The target was a DUF6894 family protein from Nitrobacteraceae, possibly a single domain of it.

Target sequence: MTRYFFPLLGGIRLSDDSGIDLPNRGAAIEHAARIARGVAKGTPNYAGPSRFVVVINESGEEVFRAPVQHRN

The binder was a nanobody (VHH) with this starting sequence: QVQLQESGGGSVQAGGSLRLSCVASGSISSIILMDWYRQAPGKQRELVAGISRGGETAYGDFVKGRFTISRDNAKNTVYLQMDSLKPEDTAVYYCAALSFNLGRGLSTYWGHGTQVTVSS

The predicted pose of the binder on its target:
Amino acid sequence: MTRYFFPLLGGIRLSDDSGIDLPNRGAAIEHAARIARGVAKGTPNYAGPSRFVVVINESGEEVFRAPVQHRN
Amino acid sequence: QVQLQESGGGSVQAGGSLRLSCVASGSISSIILMDWYRQAPGKQRELVAGISRGGETAYGDFVKGRFTISRDNAKNTVYLQMDSLKPEDTAVYYCAALSFNLGRGLSTYWGHGTQVTVSS
Repeated sequence: MTRYFFPLLGGIRLSDDSGIDLPNRGAAIEHAARIARGVAKGTPNYAGPSRFVVVINESGEEVFRAPVQHRN
Repeated sequence: QVQLQESGGGSVQAGGSLRLSCVASGSISSIILMDWYRQAPGKQRELVAGISRGGETAYGDFVKGRFTISRDNAKNTVYLQMDSLKPEDTAVYYCAALSFNLGRGLSTYWGHGTQVTVSS
């Protein structure tokens, strides 16, 4: 289990203060994709080009980013 | 500020069924995901099922069609129907809510957990 954080970038940086413990990078990537779709649907004004949910590990390293985009 | 209260845990024999409930209160309009996680002693916490505000669902690979997540928006309640239970399903089950808004960013809130015990 490693703690991952999911800040949002591309506009004003929006933090993820709590993070969540997940078993591996694949689980973190899936979690980020679910957050990105949820943000795009619930906060459409934030969605757009160059907006991302970023996956940060406990070492502070970015390991993935998911675009915040509306689907058709 | 989101509060989550789980219920519905208990003991059953293998092959049995349980239905877990998670009631959300507080700033619920900001919730984008409602998830169930579980953790058995000595094991890592793992996603069991999740549901988005839009109704999209996700399941852990181990579920294999045995569990179903659903939501009642009028009651701000998420359910986990657990069928064909096995002893390896024994764990504490936690409700989690992921909240997002432009003022605070992302926050994750946890319930206290409810014990599920499956006897062989």

The site centred on the target helix bearing R34, I35, R37, G38 and V39, with neighbouring loop and strand residues. Numbering is sequential along each chain rather than following an antibody scheme, and residues below belong to the binder unless assigned to the target.

Initially, I32 and L33 in CDR1 lay against this helix, while D35 and E56 formed salt bridges with target R34 and R37, respectively. In CDR3, F100 contacted target L8, L14, V39 and T43. All structures and effects on binding described here came from computation, not experiment.

## Variant 1: E56D

For E56D in CDR2, the predicted outcome was a loss of affinity. Glutamate had paired with target R37, whereas aspartate paired with target R71. With the charge unchanged, the shorter reach probably mattered.

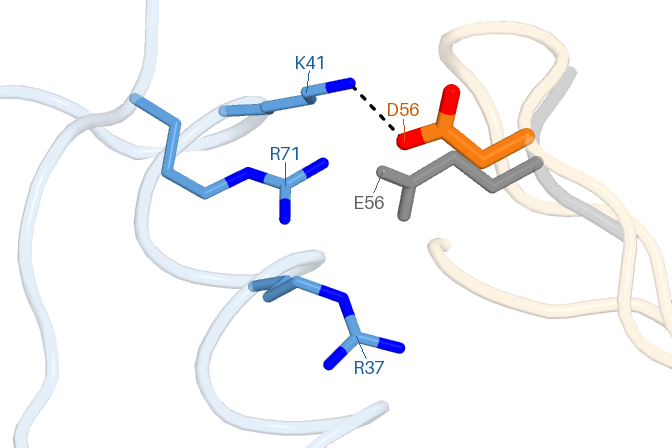
E56D with target R37, K41 and R71, showing the old side chain in gray, the new in orange and target residues in blue. The close-ups each come from a single predicted structure, whose polar contacts are dashed; the discussion ignores those that don't recur across predictions.

## Variant 2: L33E and G105H

Versus the running best, still the starting design, L33E with G105H was predicted to bind far worse. L33 had rested against target R34 and I35, while G105 in CDR3 only grazed target L14 and S15. The variant could not be placed reliably, and neither substitution could be blamed alone.

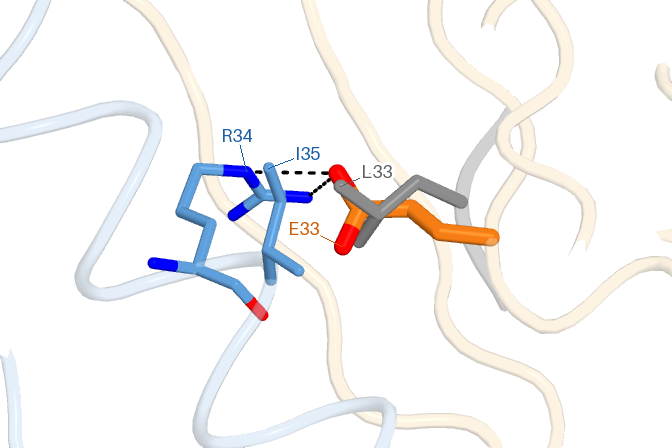
L33E with target R34 and I35.

## Variant 3: L33M and S107L

With L33M and the CDR3 substitution S107L, predicted affinity worsened. Methionine kept contact with target R34 but not I35, and L107 found no stable partner. Backbone hydrogen bonds from L106 and T108 to target S15 and S18 also disappeared, suggesting that one or both substitutions disturbed CDR3.

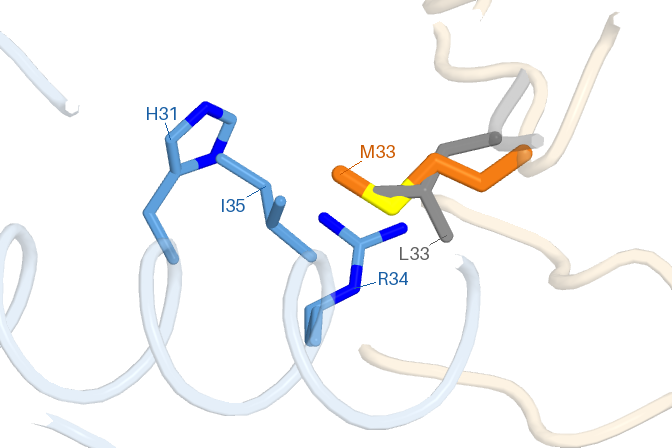
L33M beside target H31, R34 and I35.

## Variant 4: R53N and L106K

Predicted affinity improved over the running best with R53N and L106K, and both were carried forward. In CDR2, R53 had lacked a stable contact, whereas asparagine hydrogen-bonded to the backbone of target G38 and lay against target G38 and K41. In CDR3, K106 gave up leucine's backbone hydrogen bond with target S15 and contact with target I35, but met target L8 and formed a salt bridge with target D16. Either new polar interaction could have contributed.

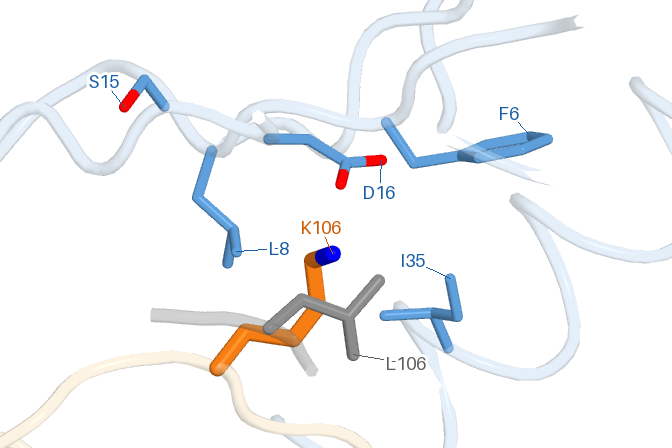
L106K among target F6, L8, S15, D16 and I35.

## Variant 5: I32L

For I32L, the computed result was reduced affinity. Leucine retained contact with target G38 and V39 but lost target I35, and F100 lost target Y46. Moving the side-chain branch apparently spoiled the fit against the helix.

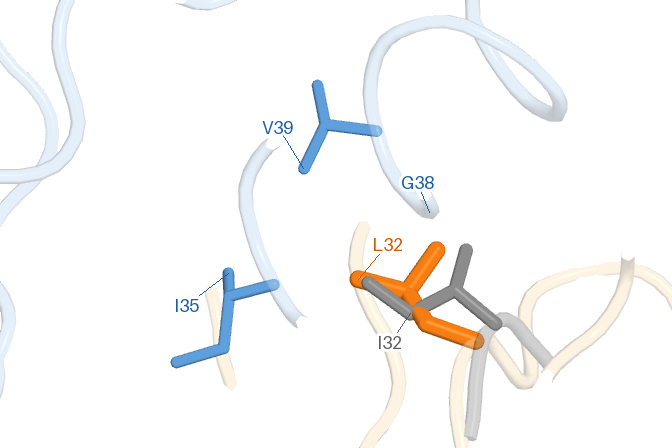
I32L with target I35, G38 and V39.

## Variant 6: L33V

Compared with the running best, L33V was predicted to bind far more weakly. Leucine had lain against target R34, and no dependable binding arrangement emerged with valine. A shorter, β-branched side chain may have been unable to reach the arginine's aliphatic stem.

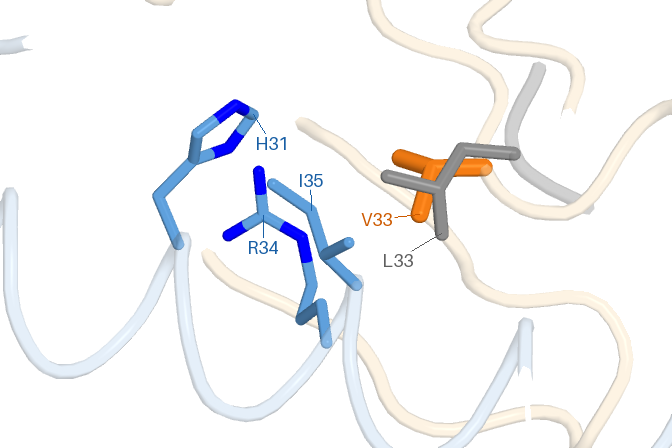
L33V beside target H31, R34 and I35.

## Variant 7: N53Y

With N53Y, modelled affinity fell sharply. Tyrosine lost the hydrogen bond to target G38 and made no lasting contact of its own. Glycine leaves the helix backbone accessible, probably suiting a small amide better than a bulky ring.

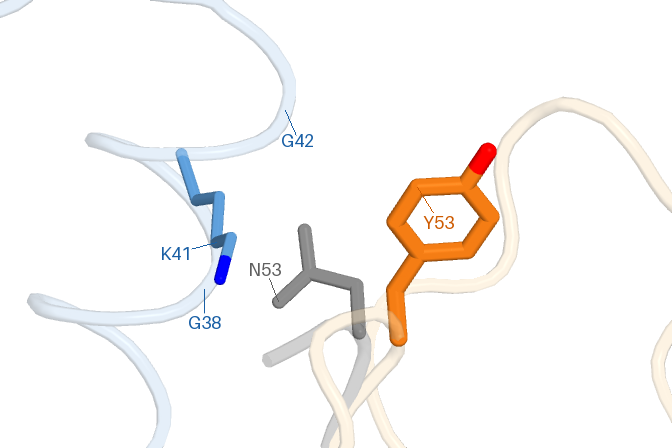
N53Y with target G38, K41 and G42.

## Variant 8: I51E

Predicted affinity was essentially retained with I51E in CDR2, which was not adopted. Both side chains only brushed target R34, and the added negative charge produced no salt bridge.

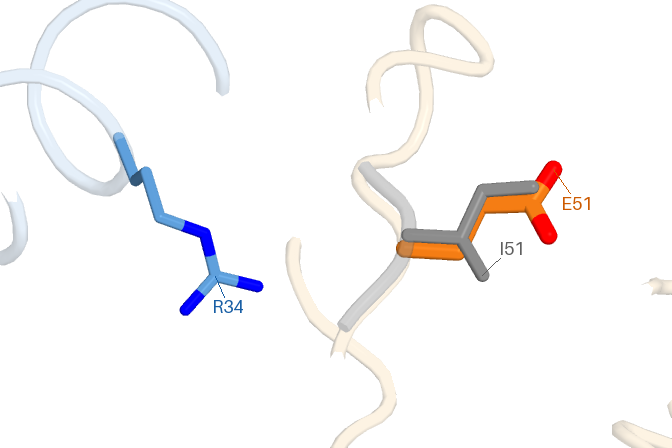
I51E beside target R34.

## Variant 9: G103R

For G103R in CDR3, the predicted outcome was a gain of affinity, and the variant became the running best. Neither residue steadily touched the target, although F100 gained contact with target I12. Replacing a flexible glycine may have influenced the loop's shape.

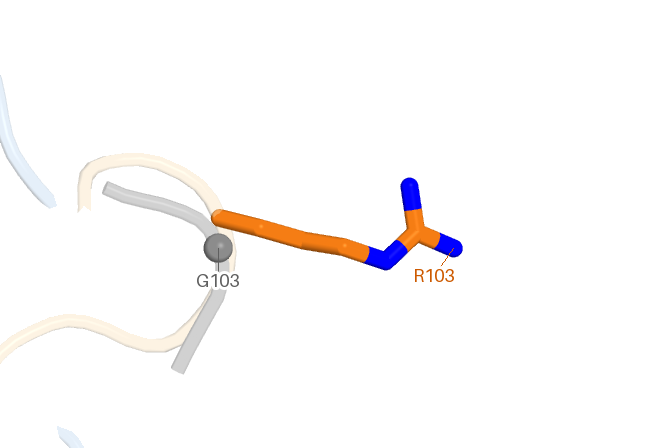
G103R, with no target residue close enough to be drawn.

## Variant 10: F100I

Versus the running best, F100I was predicted to bind far worse. Phenylalanine had spanned target L8, I12, V39, T43 and Y46, of which isoleucine reached only V39. This largely nonpolar patch seemed to need the ring's breadth as well as its hydrophobicity.

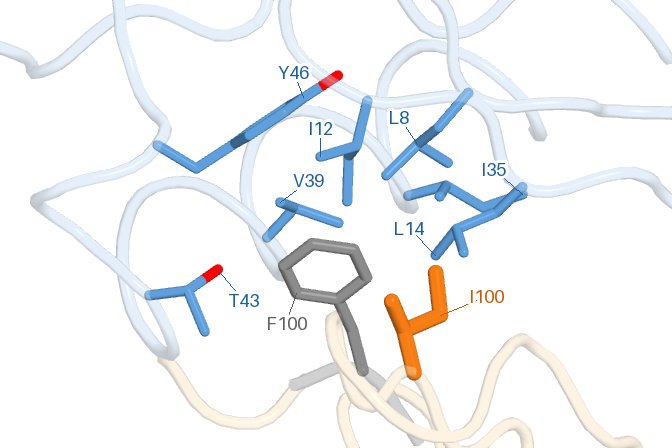
F100I among target L8, I12, L14, I35, V39, T43 and Y46.

## Variant 11: G105E

With G105E, computed affinity dropped steeply. Glycine had only skimmed target I12, and glutamate found no steady partner. However, F100 lost target I12, L102 lost target Y46, and R104 met that tyrosine while approaching the like-charged target R51. Glycine may have permitted a loop conformation that glutamate disfavored.

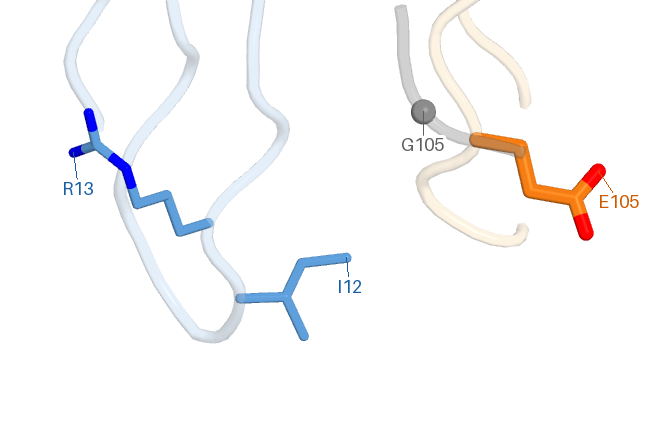
G105E beside target I12 and R13.

## Variant 12: E56D and K106L

Predicted affinity diminished relative to the running best with E56D and K106L. Aspartate kept the salt bridge to target R37 but no longer packed against it. The restored leucine regained its backbone hydrogen bond with target S15 and made several nonpolar contacts, yet F100 exchanged target I12 and Y46 for target L14. The two effects could not be separated, although E56D alone had been unfavorable earlier.

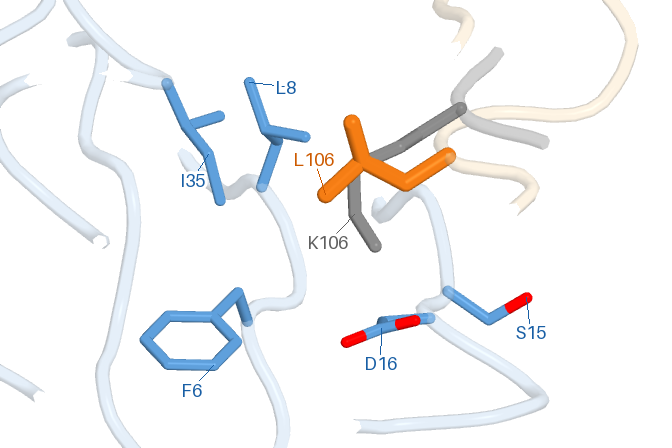
K106L among target F6, L8, S15, D16 and I35.

## Variant 13: E56W

For E56W, the prediction was a large loss of affinity. Glutamate had both packed against and paired with target R37, and the variant yielded no reliable complex. Lost charge, added bulk or both could have been responsible.

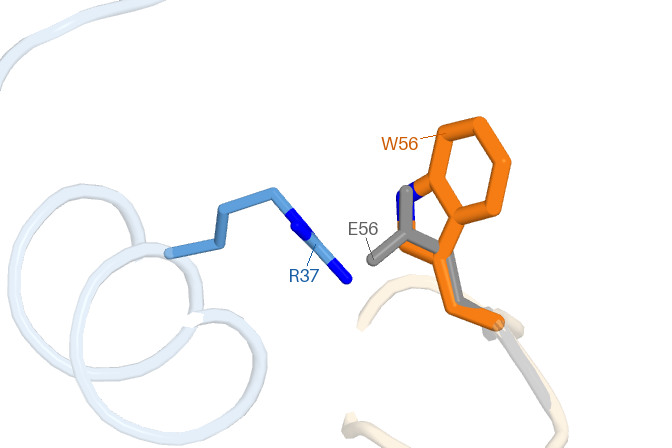
E56W laid onto the earlier design's pose, with target R37.

## Variant 14: S107R

Compared with the running best, S107R was predicted to bind better and was carried forward. Serine had scarcely reached target D16, and arginine made no persistent contact, so the contacts did not explain the gain.

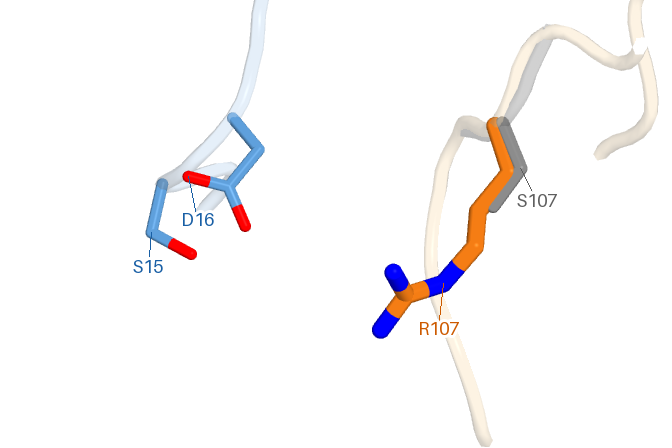
S107R with target S15 and D16.

## Variant 15: N53E

With N53E, predicted affinity worsened greatly. Glutamate formed a salt bridge with target K41 but lost the hydrogen bond to target G38, while I32, E56 and F100 each lost a packing contact. The charge pair apparently could not replace asparagine's close fit to the helix.

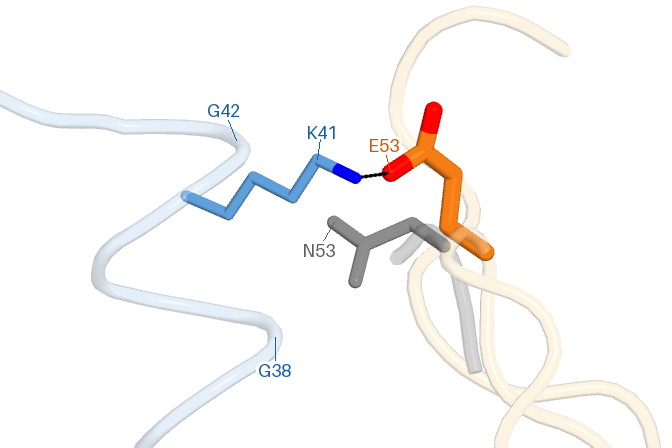
N53E beside target G38, K41 and G42.

## Variant 16: I32V

Modelled affinity stayed near that of the running best with I32V, which was not kept. Like leucine earlier, valine lost target I35, so that contact alone did not explain the outcomes here. Preserved β-branching may have helped, as may new interactions of K106 and T108 with target D16.

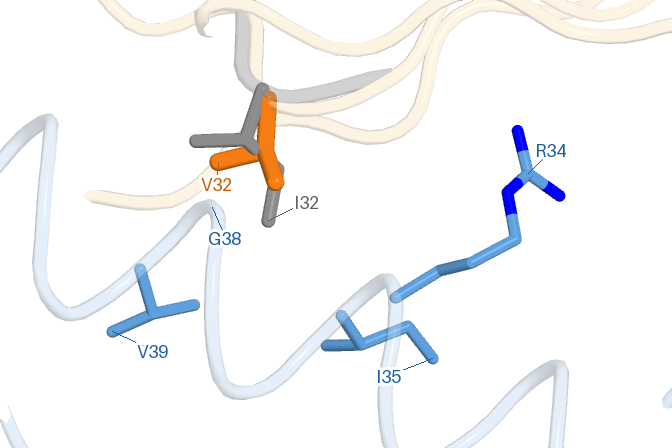
I32V with target R34, I35, G38 and V39.

## Variant 17: R107K

For R107K, the predicted outcome was little change in affinity, and arginine remained. Neither residue engaged the target consistently. Their equivalence was compatible with a role for positive charge but did not establish one.

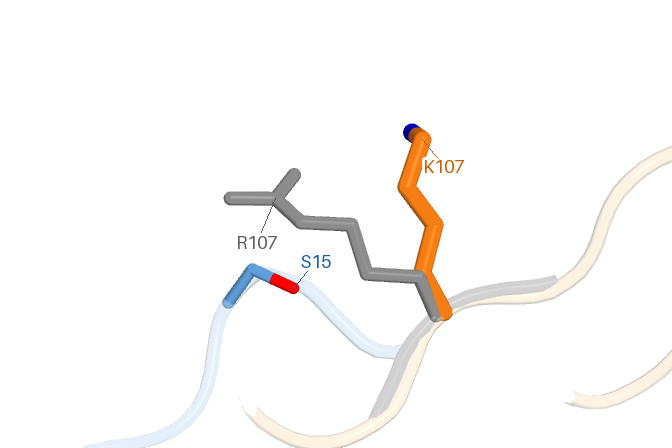
R107K beside target S15.

## Variant 18: F100R

Versus the running best, F100R was predicted to bind far worse. The ring that had covered target L8, I12, V39, T43 and Y46 was gone, and the binder's placement became uncertain. Burying a charge on this patch was probably costly.

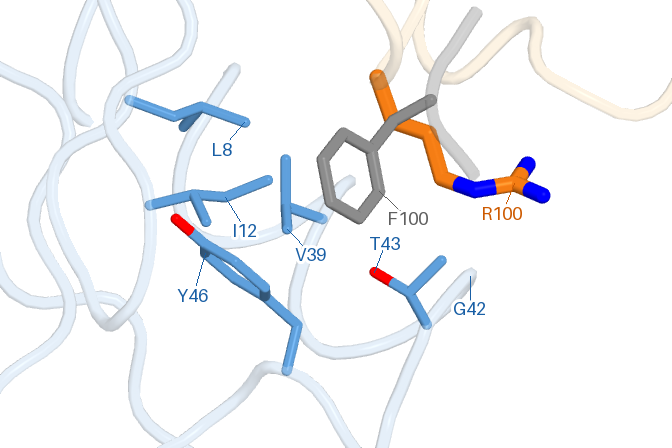
F100R among target L8, I12, V39, G42, T43 and Y46.

## Final design and target preferences

The best design was variant 14, which carried R53N, G103R, L106K and S107R. Its interface was confidently modelled, and it was predicted to bind far better than the starting design.

Final sequence: QVQLQESGGGSVQAGGSLRLSCVASGSISSIILMDWYRQAPGKQRELVAGISNGGETAYGDFVKGRFTISRDNAKNTVYLQMDSLKPEDTAVYYCAALSFNLRRGKRTYWGHGTQVTVSS

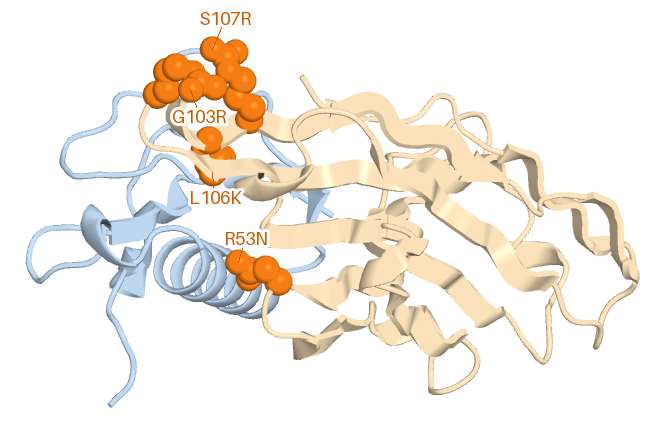
The final complex, with the target pale blue, the binder pale orange and side chains differing from the start as orange spheres.

Along the target helix, the predictions favored β-branched isoleucine or valine at binder position 32, leucine at 33 against target R34, asparagine at 53 for the backbone of target G38, and glutamate at 56 for target R37. The salt bridge from D35 to target R34 was also present in the final design but was never tested.

In CDR3, they favored phenylalanine at 100 across the nonpolar patch, glycine at 105, arginine at 103, and arginine or lysine at 107, the last two positions without steady target contacts. K106 ended up paired with target D17, although its partners varied and it was never changed alone.

The predictions argued against shortening L33 or E56, introducing leucine at 32, placing bulky aromatics at 53 or 56, placing glutamate at 53 or 105, and exchanging the F100 ring for a smaller or charged side chain.